# Redesigning a nanobody against a LysR-type helix-turn-helix domain

The surface covered by the nanobody is largely helical, with an adjoining loop and a short strand. It mixes arginines and acidic residues with nonpolar side chains, and belongs to an HTH LysR-type domain-containing protein from Actinomycetes.

Target sequence: MSLTALRVFRAVAEQGTFTTAAASLGYTQSAVSRQIAAIERVAGAELLERRRDGVRLTAAGRVVMRCAAVVLDEIDATARELSGLPGEAGTVRLG

Starting nanobody: QVQLQESGGGLVQPGGSLRLSCAASGLIFSYEGMGWFRQAPGKEREFVAMISSDGDITDYADSVKGRFTISRDNGKNTVYLQMDSLKPEDTAVYYCAAFFPVGGRRPIAEDIDSWGQGTQVTVSS

The two are predicted to dock like this:
């Protein structure tokens, strides 16, 4: 199970459709679909169900989402902390 | 799993105010959306209000807009429902709920990860 698949899964749930998630991530819809299929294969269950008003989390999807929320938020917080450190090769923000 | 305990219910006259609190225990409170549902006798449980995990997104049932305010304090693992201008039709058992707000949409009962046990609110002269 990759971090990319978890990020795609969270984005689909947050955005509510595969189309809006793909746009937000800069991926194609087929790439999003492949990542969802990959995480569902690892989980052994469908995590998302398509509805007329968008997607819904299945029971298994809610379990995986709780894990994804914790893991990804901690990784993102770490990345933000690292980008705020001074350093000779650090990122310089213009403006 | 998050365990939820509501408080603050009671008897109040029409036009009065109550503040409901929901204390959460569990490792993931700050990562889930929170909401309130209510159930009047003989009716189905209905959506009242929701607030996203970071507090940035709120939504309200039309029947309570402008009268109720949902808020959360993640440092205290608590969600609140401030209820003003109460009406007899607000009489119900109020349930705290935890869920992930898919697409920012209102949850239905099937989307709820955890429910509280409920607190009674009665609006009567």
């Amino acid at each position: 199970m990759s971090l990319t698949a978890l990020r795609v899964f969270r984005a689909v749930a947050e955005q509510g459709t595969f189309t809006t998630a793909a746009a937000s991530l800069g991926y194609t819809q087929s790439a999003v679909s492949r990542q969802i299929a990959a995480i569902e294969r690892v989980a052994g269950a469908e995590l998302l169900e398509r509805r007329r008003d968008g997607v819904r989390l299945t029971a298994a999807g809610r379990v995986v989402m709780r894990c994804a929320a914790v893991v990804l938020d901690e990784i993102d917080a770490t990345a933000r902390e690292l980008s705020g450190l001074p350093g000779e090769a650090g990122t310089v923000r213009l403006g | 799993q998050v365990q939820l305990q509501e408080s603050g219910g009671g008897l109040v006259q029409p036009g009065g105010s109550l503040r409901l609190s929901c204390a959460a225990s569990g490792l993931i409170f700050s990562y889930e959306g929170m909401g309130w549902f209510r159930q009047a006798p003989g009716k189905e449980r209905e959506f009242v209000a929701m607030i996203s995990s970071d507090g940035d997104i709120t939504d309200y049932a039309d029947s309570v807009k402008g009268r109720f305010t949902i808020s959360r304090d993640n440092g205290k693992n608590t969600v609140y429902l401030q209820m003003d201008s109460l009406k007899p039709e607000d009489t119900a058992v109020y349930y705290c709920a935890a869920f992930f707000p898919v697409g920012g949409r209102r949850p239905i009962a099937e989307d709820i990860d955890s429910w509280g046990q409920g607190t009674q609110v009665t609006v009567s002269s």

All structures and changes in binding described here are computed, and none has been checked by experiment. Numbering is sequential along each chain and follows no antibody scheme. Every substitution is in the nanobody, and each round is compared with the current lead, initially the starting design.

## Round 1: G103→R and D113→K

In CDR3, G103 hydrogen-bonds backbone to backbone with target A13, while D113 forms salt bridges with target R62 and R66. The pair is predicted to impair binding severely, and no reliable pose emerges. Lysine would face two like charges, a plausible cause, though the bulky arginine may also contribute.

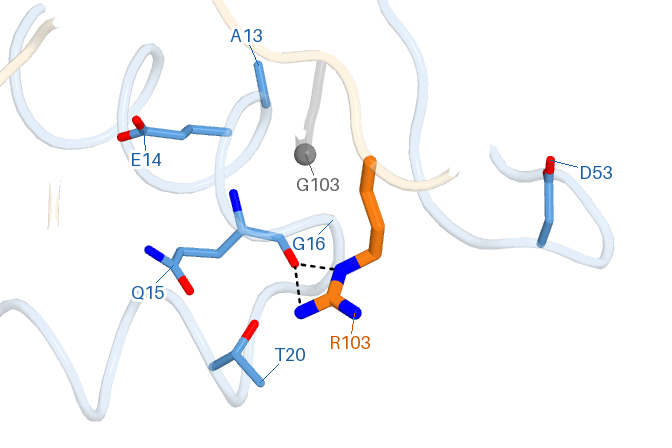
G103→R near target A13, E14 and D53, with the old side chain gray, the new one orange and target residues blue. Throughout, dashed lines are the polar contacts of just the one model drawn; the text goes by what most predictions agree on, which may be fewer bonds.

## Round 2: S30→G and E32→Y

In CDR1, S30 has no stable contact and E32 only grazes target R66. Predicted affinity is essentially unchanged, so the lead stays. The new residues are equally peripheral. Elsewhere, the binder gains contacts with target R10, R66 and D73 while losing packing on A13 and E14, perhaps an even trade.

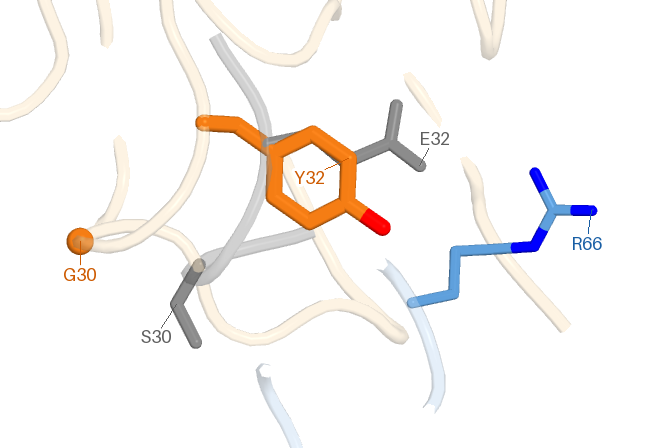
E32→Y and S30→G, with target R66.

## Round 3: D111→R and D113→T

Both aspartates form salt bridges, D111 with target R56 and D113 with target R62 and R66. The variant scores far below the lead and cannot be placed with confidence. Removing both acids and adding a positive charge probably suits this arginine-rich patch poorly.

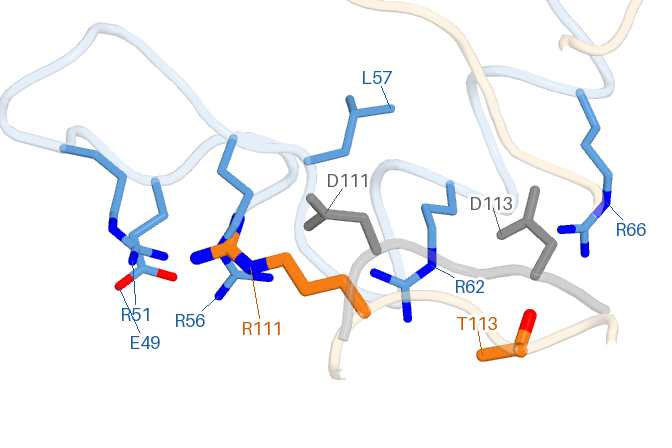
D111→R and D113→T laid onto the earlier pose, near target R56, R62 and R66.

## Round 4: V102→I and R105→M

V102 rests against target A13, V55 and L57, and R105 hydrogen-bonds to the backbone of target D53 and V55. The modelled interface deteriorates sharply, leaving no dependable pose. Methionine cannot donate those hydrogen bonds, and isoleucine may crowd the valine's site.

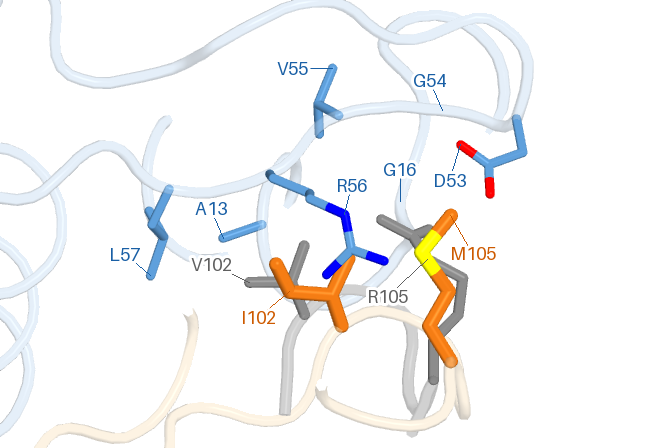
V102→I and R105→M, with target A13, D53, V55 and L57.

## Round 5: I28→A and E32→Y

I28 in CDR1 brushes target V70, as E32 does target R66. Predicted affinity is higher, and this variant becomes the current lead.

A28 packs against target A69 and D73, while Y32 remains marginal. Binder Y31 gains packing on target R10 and L72 and a backbone hydrogen bond to R10, although F100 and V102 lose packing around target A13. A smaller residue at 28 may let CDR1 settle closer, but neither substitution is tested alone.

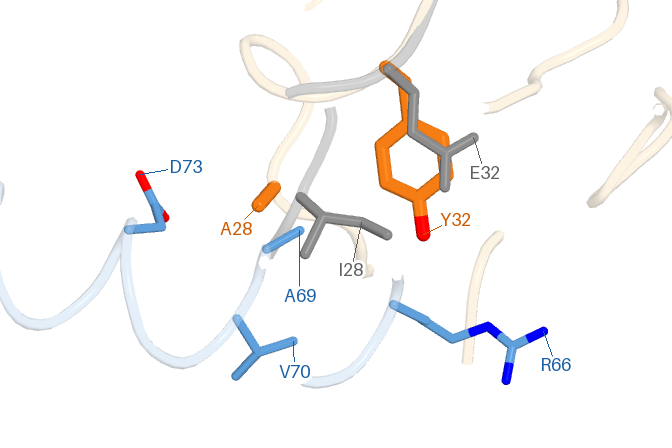
I28→A and E32→Y near target R66, A69, V70 and D73, with the old binder laid onto the new pose.

## Round 6: A28→S and F100→Y

A28 sits against target A69 and D73, and F100 in CDR3 lies on target M65 and R66. This variant scores far below the lead, with its placement uncertain. Each substitution adds a hydroxyl to a packing side chain, which may be costly without a hydrogen-bond partner.

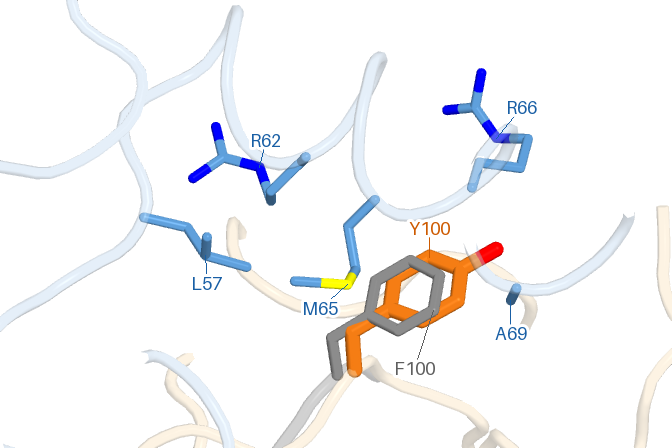
F100→Y beside target L57, M65, R66 and A69.

## Round 7: Y32→W and D113→Y

Y32 skims target R66, with which D113 forms a salt bridge. Predicted affinity is much lower, and the model settles on no convincing pose. Losing the charge pair is a likely reason, possibly compounded by two larger rings near the same arginine.

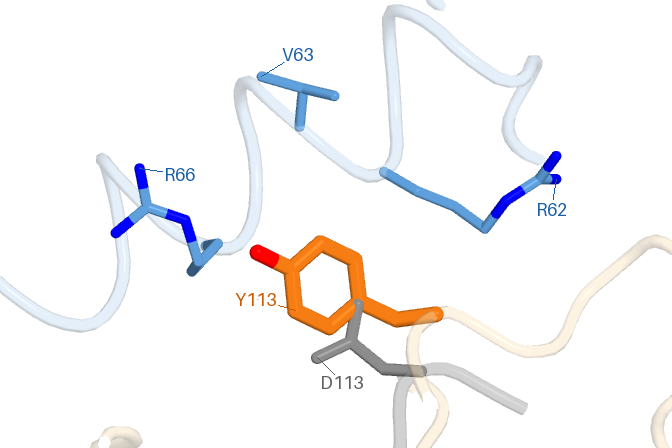
D113→Y beside target R62, V63 and R66.

## Round 8: F100→W and R105→K

F100 packs against target M65 and R66, while R105 bonds to the backbone of target D53 and V55. The modelled interface deteriorates greatly and yields no trustworthy pose. Tryptophan may be too large, and lysine keeps the charge but lacks arginine's broad hydrogen-bonding head.

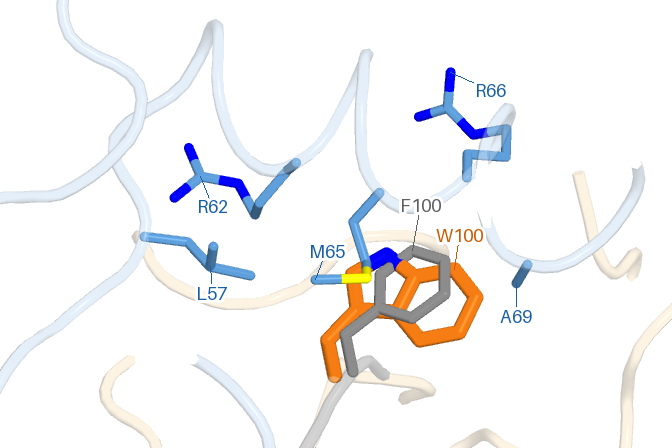
F100→W among target L57, R62, M65 and R66.

## Round 9: A28→I and P101→L

A28 contacts target A69 and D73, and P101 in CDR3 lightly touches target A13 and E14. The variant scores about level with the lead and is not kept. I28 packs on target V70 and D73, while L101 stays marginal. Alanine therefore seems dispensable at 28, at least alongside L101.

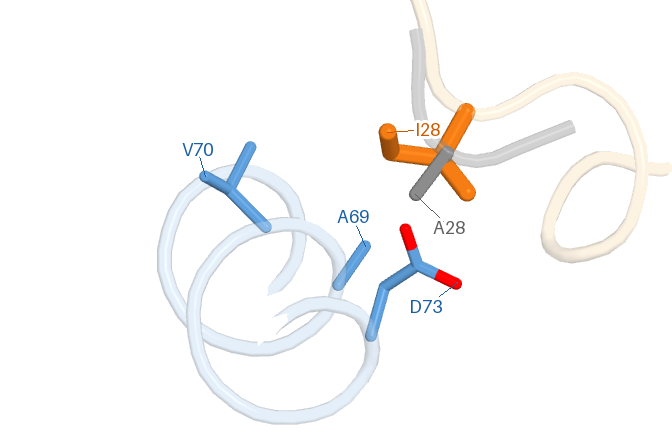
A28→I against target A69, V70 and D73.

## Round 10: P101→L and I108→R

P101 grazes target A13 and E14, and I108, also in CDR3, makes no lasting contact. Together the substitutions are predicted to improve binding greatly, and both enter the current lead.

The contacts do not explain this well. L101 still hardly meets the target, R108 approaches the like charge of target R56, and binder F100 adds packing on target A69. A change in loop conformation is possible. Round 9 hints that R108 matters, but that variant also changed position 28.

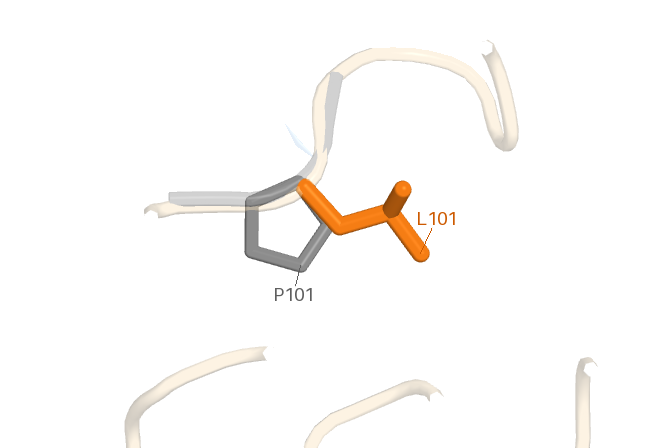
P101→L, with no target residue close enough to be drawn.

## Round 11: Y31→H and F100→L

Y31 packs against target R10, A69, L72 and D73, and hydrogen-bonds with target R10 and D76. F100 covers target M65, R66 and A69. Predicted affinity is far lower, with no credible pose. Both replacements are smaller and probably leave this helical surface poorly covered.

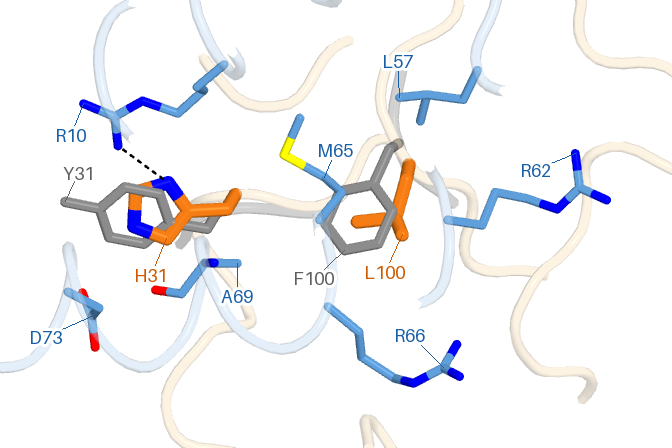
Y31→H and F100→L, with target R10, M65, R66, A69 and D73.

## Round 12: S30→G and F100→Y

S30 just reaches target D73, while F100 lies across target M65, R66 and A69. The variant scores far below the lead.

G30 has no stable contact, and Y100 now packs on target A13 and M65. Binder A28 loses its packing on target D73, and Y31 its backbone bond to target R10. Since G30 was tolerated in round 2, the tyrosine is the likelier cause.

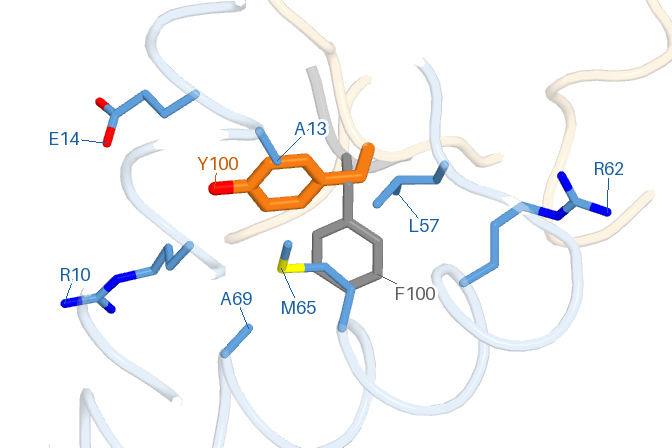
F100→Y near target A13, E14, M65 and A69.

## Round 13: G103→N and D113→E

G103 makes backbone hydrogen bonds with target A13 and E14, and D113 pairs with target R66. The modelled interface improves, and the current lead takes on both substitutions.

N103 keeps those backbone bonds, packs on target G54 and hydrogen-bonds to the backbone of target V55, a bond that binder R105 gives up. E113 reaches both target R62 and R66, and binder R108 is no longer close to target R56. A compact polar side chain and a longer acid each seem well suited, though their contributions cannot be separated.

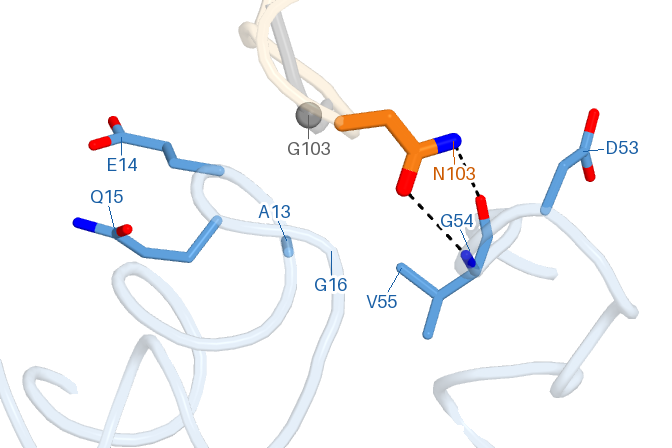
G103→N with target A13, E14, G54 and V55.

## Round 14: A28→E and F100→M

A28 packs against target A69 and D73, and F100 against target M65 and R66. The substitutions are predicted to impair binding heavily, and the pose becomes unreliable. Glutamate would bring a negative charge up to target D73, while flexible methionine may be a poor stand-in for a flat ring.

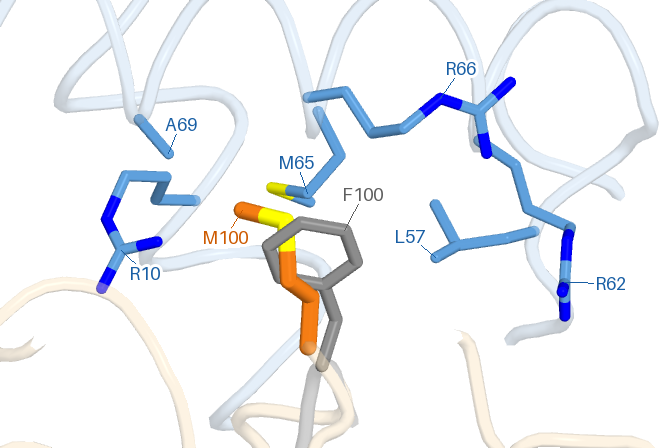
F100→M laid onto the earlier pose, near target L57, M65 and R66.

## Round 15: F100→Y and N103→G

F100 rests on target M65 and R66. N103 contacts target G54 and bonds to the backbone of target A13, E14 and V55. Predicted affinity is much lower.

Y100 keeps the ring's partners, but G103 retains only the bonds to A13 and E14, and binder R105 loses its salt bridge with target D53. New contacts with target R10, G54 and D73 apparently fail to compensate. Either substitution could be responsible.

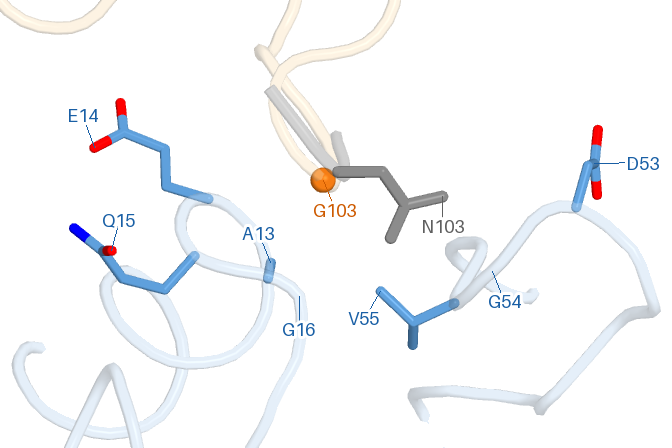
N103→G near target A13, E14, G54 and V55.

## Round 16: R105→L and E113→K

R105 engages target D53 through packing, a salt bridge and a hydrogen bond to its backbone. E113 pairs with target R62 and R66. The modelled interface deteriorates drastically, with no well-defined pose. Leucine removes one charge pairing, and lysine presumably turns the other into repulsion.

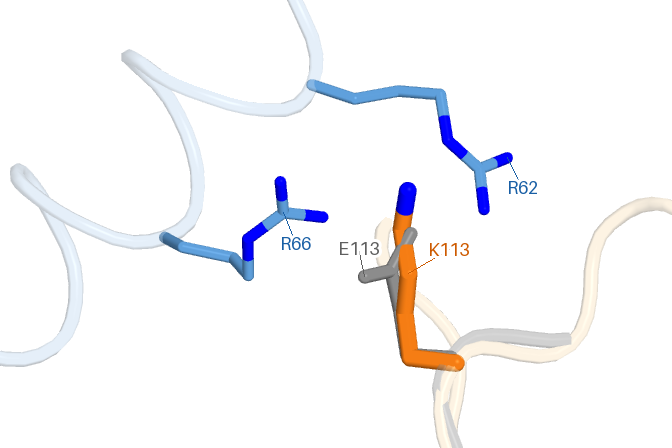
E113→K laid onto the earlier pose, beside target R62 and R66.

## Round 17: S53→R and R105→V

Binder S53, in CDR2, lightly contacts target R10 and E14, while R105 holds target D53. The variant scores below the lead. Binder R53 sits near the like charge of target R10, and V105 makes no persistent contact. Repulsion and the lost salt bridge may both play a part.

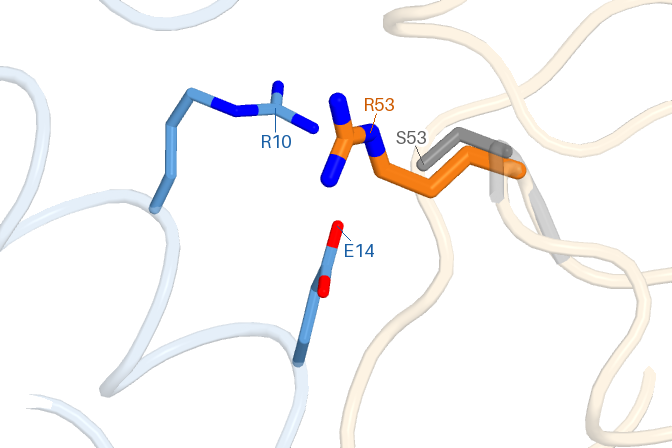
Binder S53→R beside target R10 and E14.

## Round 18: F100→Y and N103→Q

F100 packs against target M65 and R66, and N103 links target A13 and E14 with G54 and V55. Predicted affinity is far lower, and no pose is well supported. Glutamine may overshoot asparagine's backbone partner, but Y100 has accompanied a large loss in every pairing tried, so glutamine's effect is unclear.

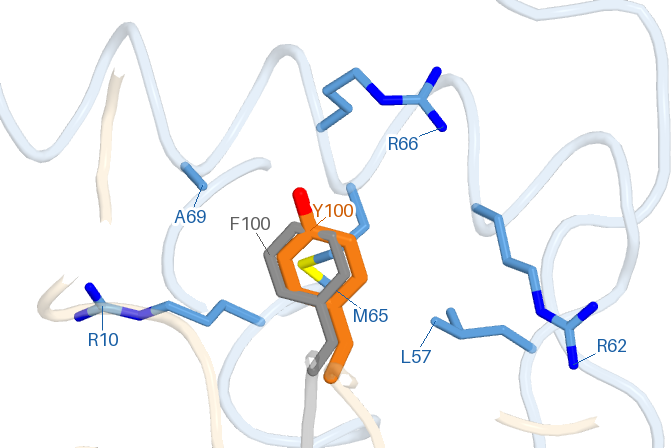
F100→Y near target L57, M65, R66 and A69.

## What this target wants from a binder

The best design comes from round 13 and carries I28→A, E32→Y, P101→L, G103→N, I108→R and D113→E. It scores far above the starting nanobody, and its interface is predicted with confidence.

Final nanobody: QVQLQESGGGLVQPGGSLRLSCAASGLAFSYYGMGWFRQAPGKEREFVAMISSDGDITDYADSVKGRFTISRDNGKNTVYLQMDSLKPEDTAVYYCAAFFLVNGRRPRAEDIESWGQGTQVTVSS

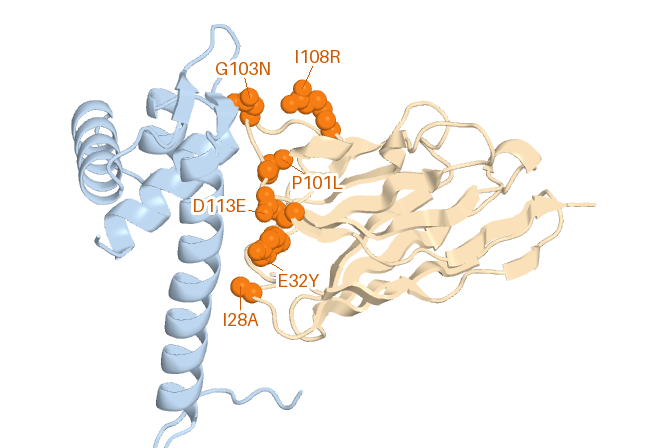
The final complex, with the target pale blue, the binder pale orange and side chains that differ from the start as orange spheres.

On the helices, the predictions favor two aromatic anchors: Y31 against target R10, A69, L72, D73 and D76, and F100 on target M65 and R66. Nearby, position 28 accepts a nonpolar alanine or isoleucine against target D73.

Along the loop and strand, they favor V102 packed on target V55 and L57, with the backbones of N103 and G104 bonded to target A13 and E14. Asparagine at 103 also reaches the backbone of target V55. Charges should be complementary, with R105 at target D53 and an acid at 113, glutamate in the best design, facing target R62 and R66. L101 and R108 are worth keeping as a pair, although their predicted benefit is unexplained.

The predictions argue against replacing F100, even with another aromatic, exchanging R105 or removing the acid at 113. Polar residues at 28 and a positive charge at binder position 53 also look unpromising. Because substitutions always came in pairs, these preferences are inferences, firmest at positions 100, 105 and 113, where the pattern recurs.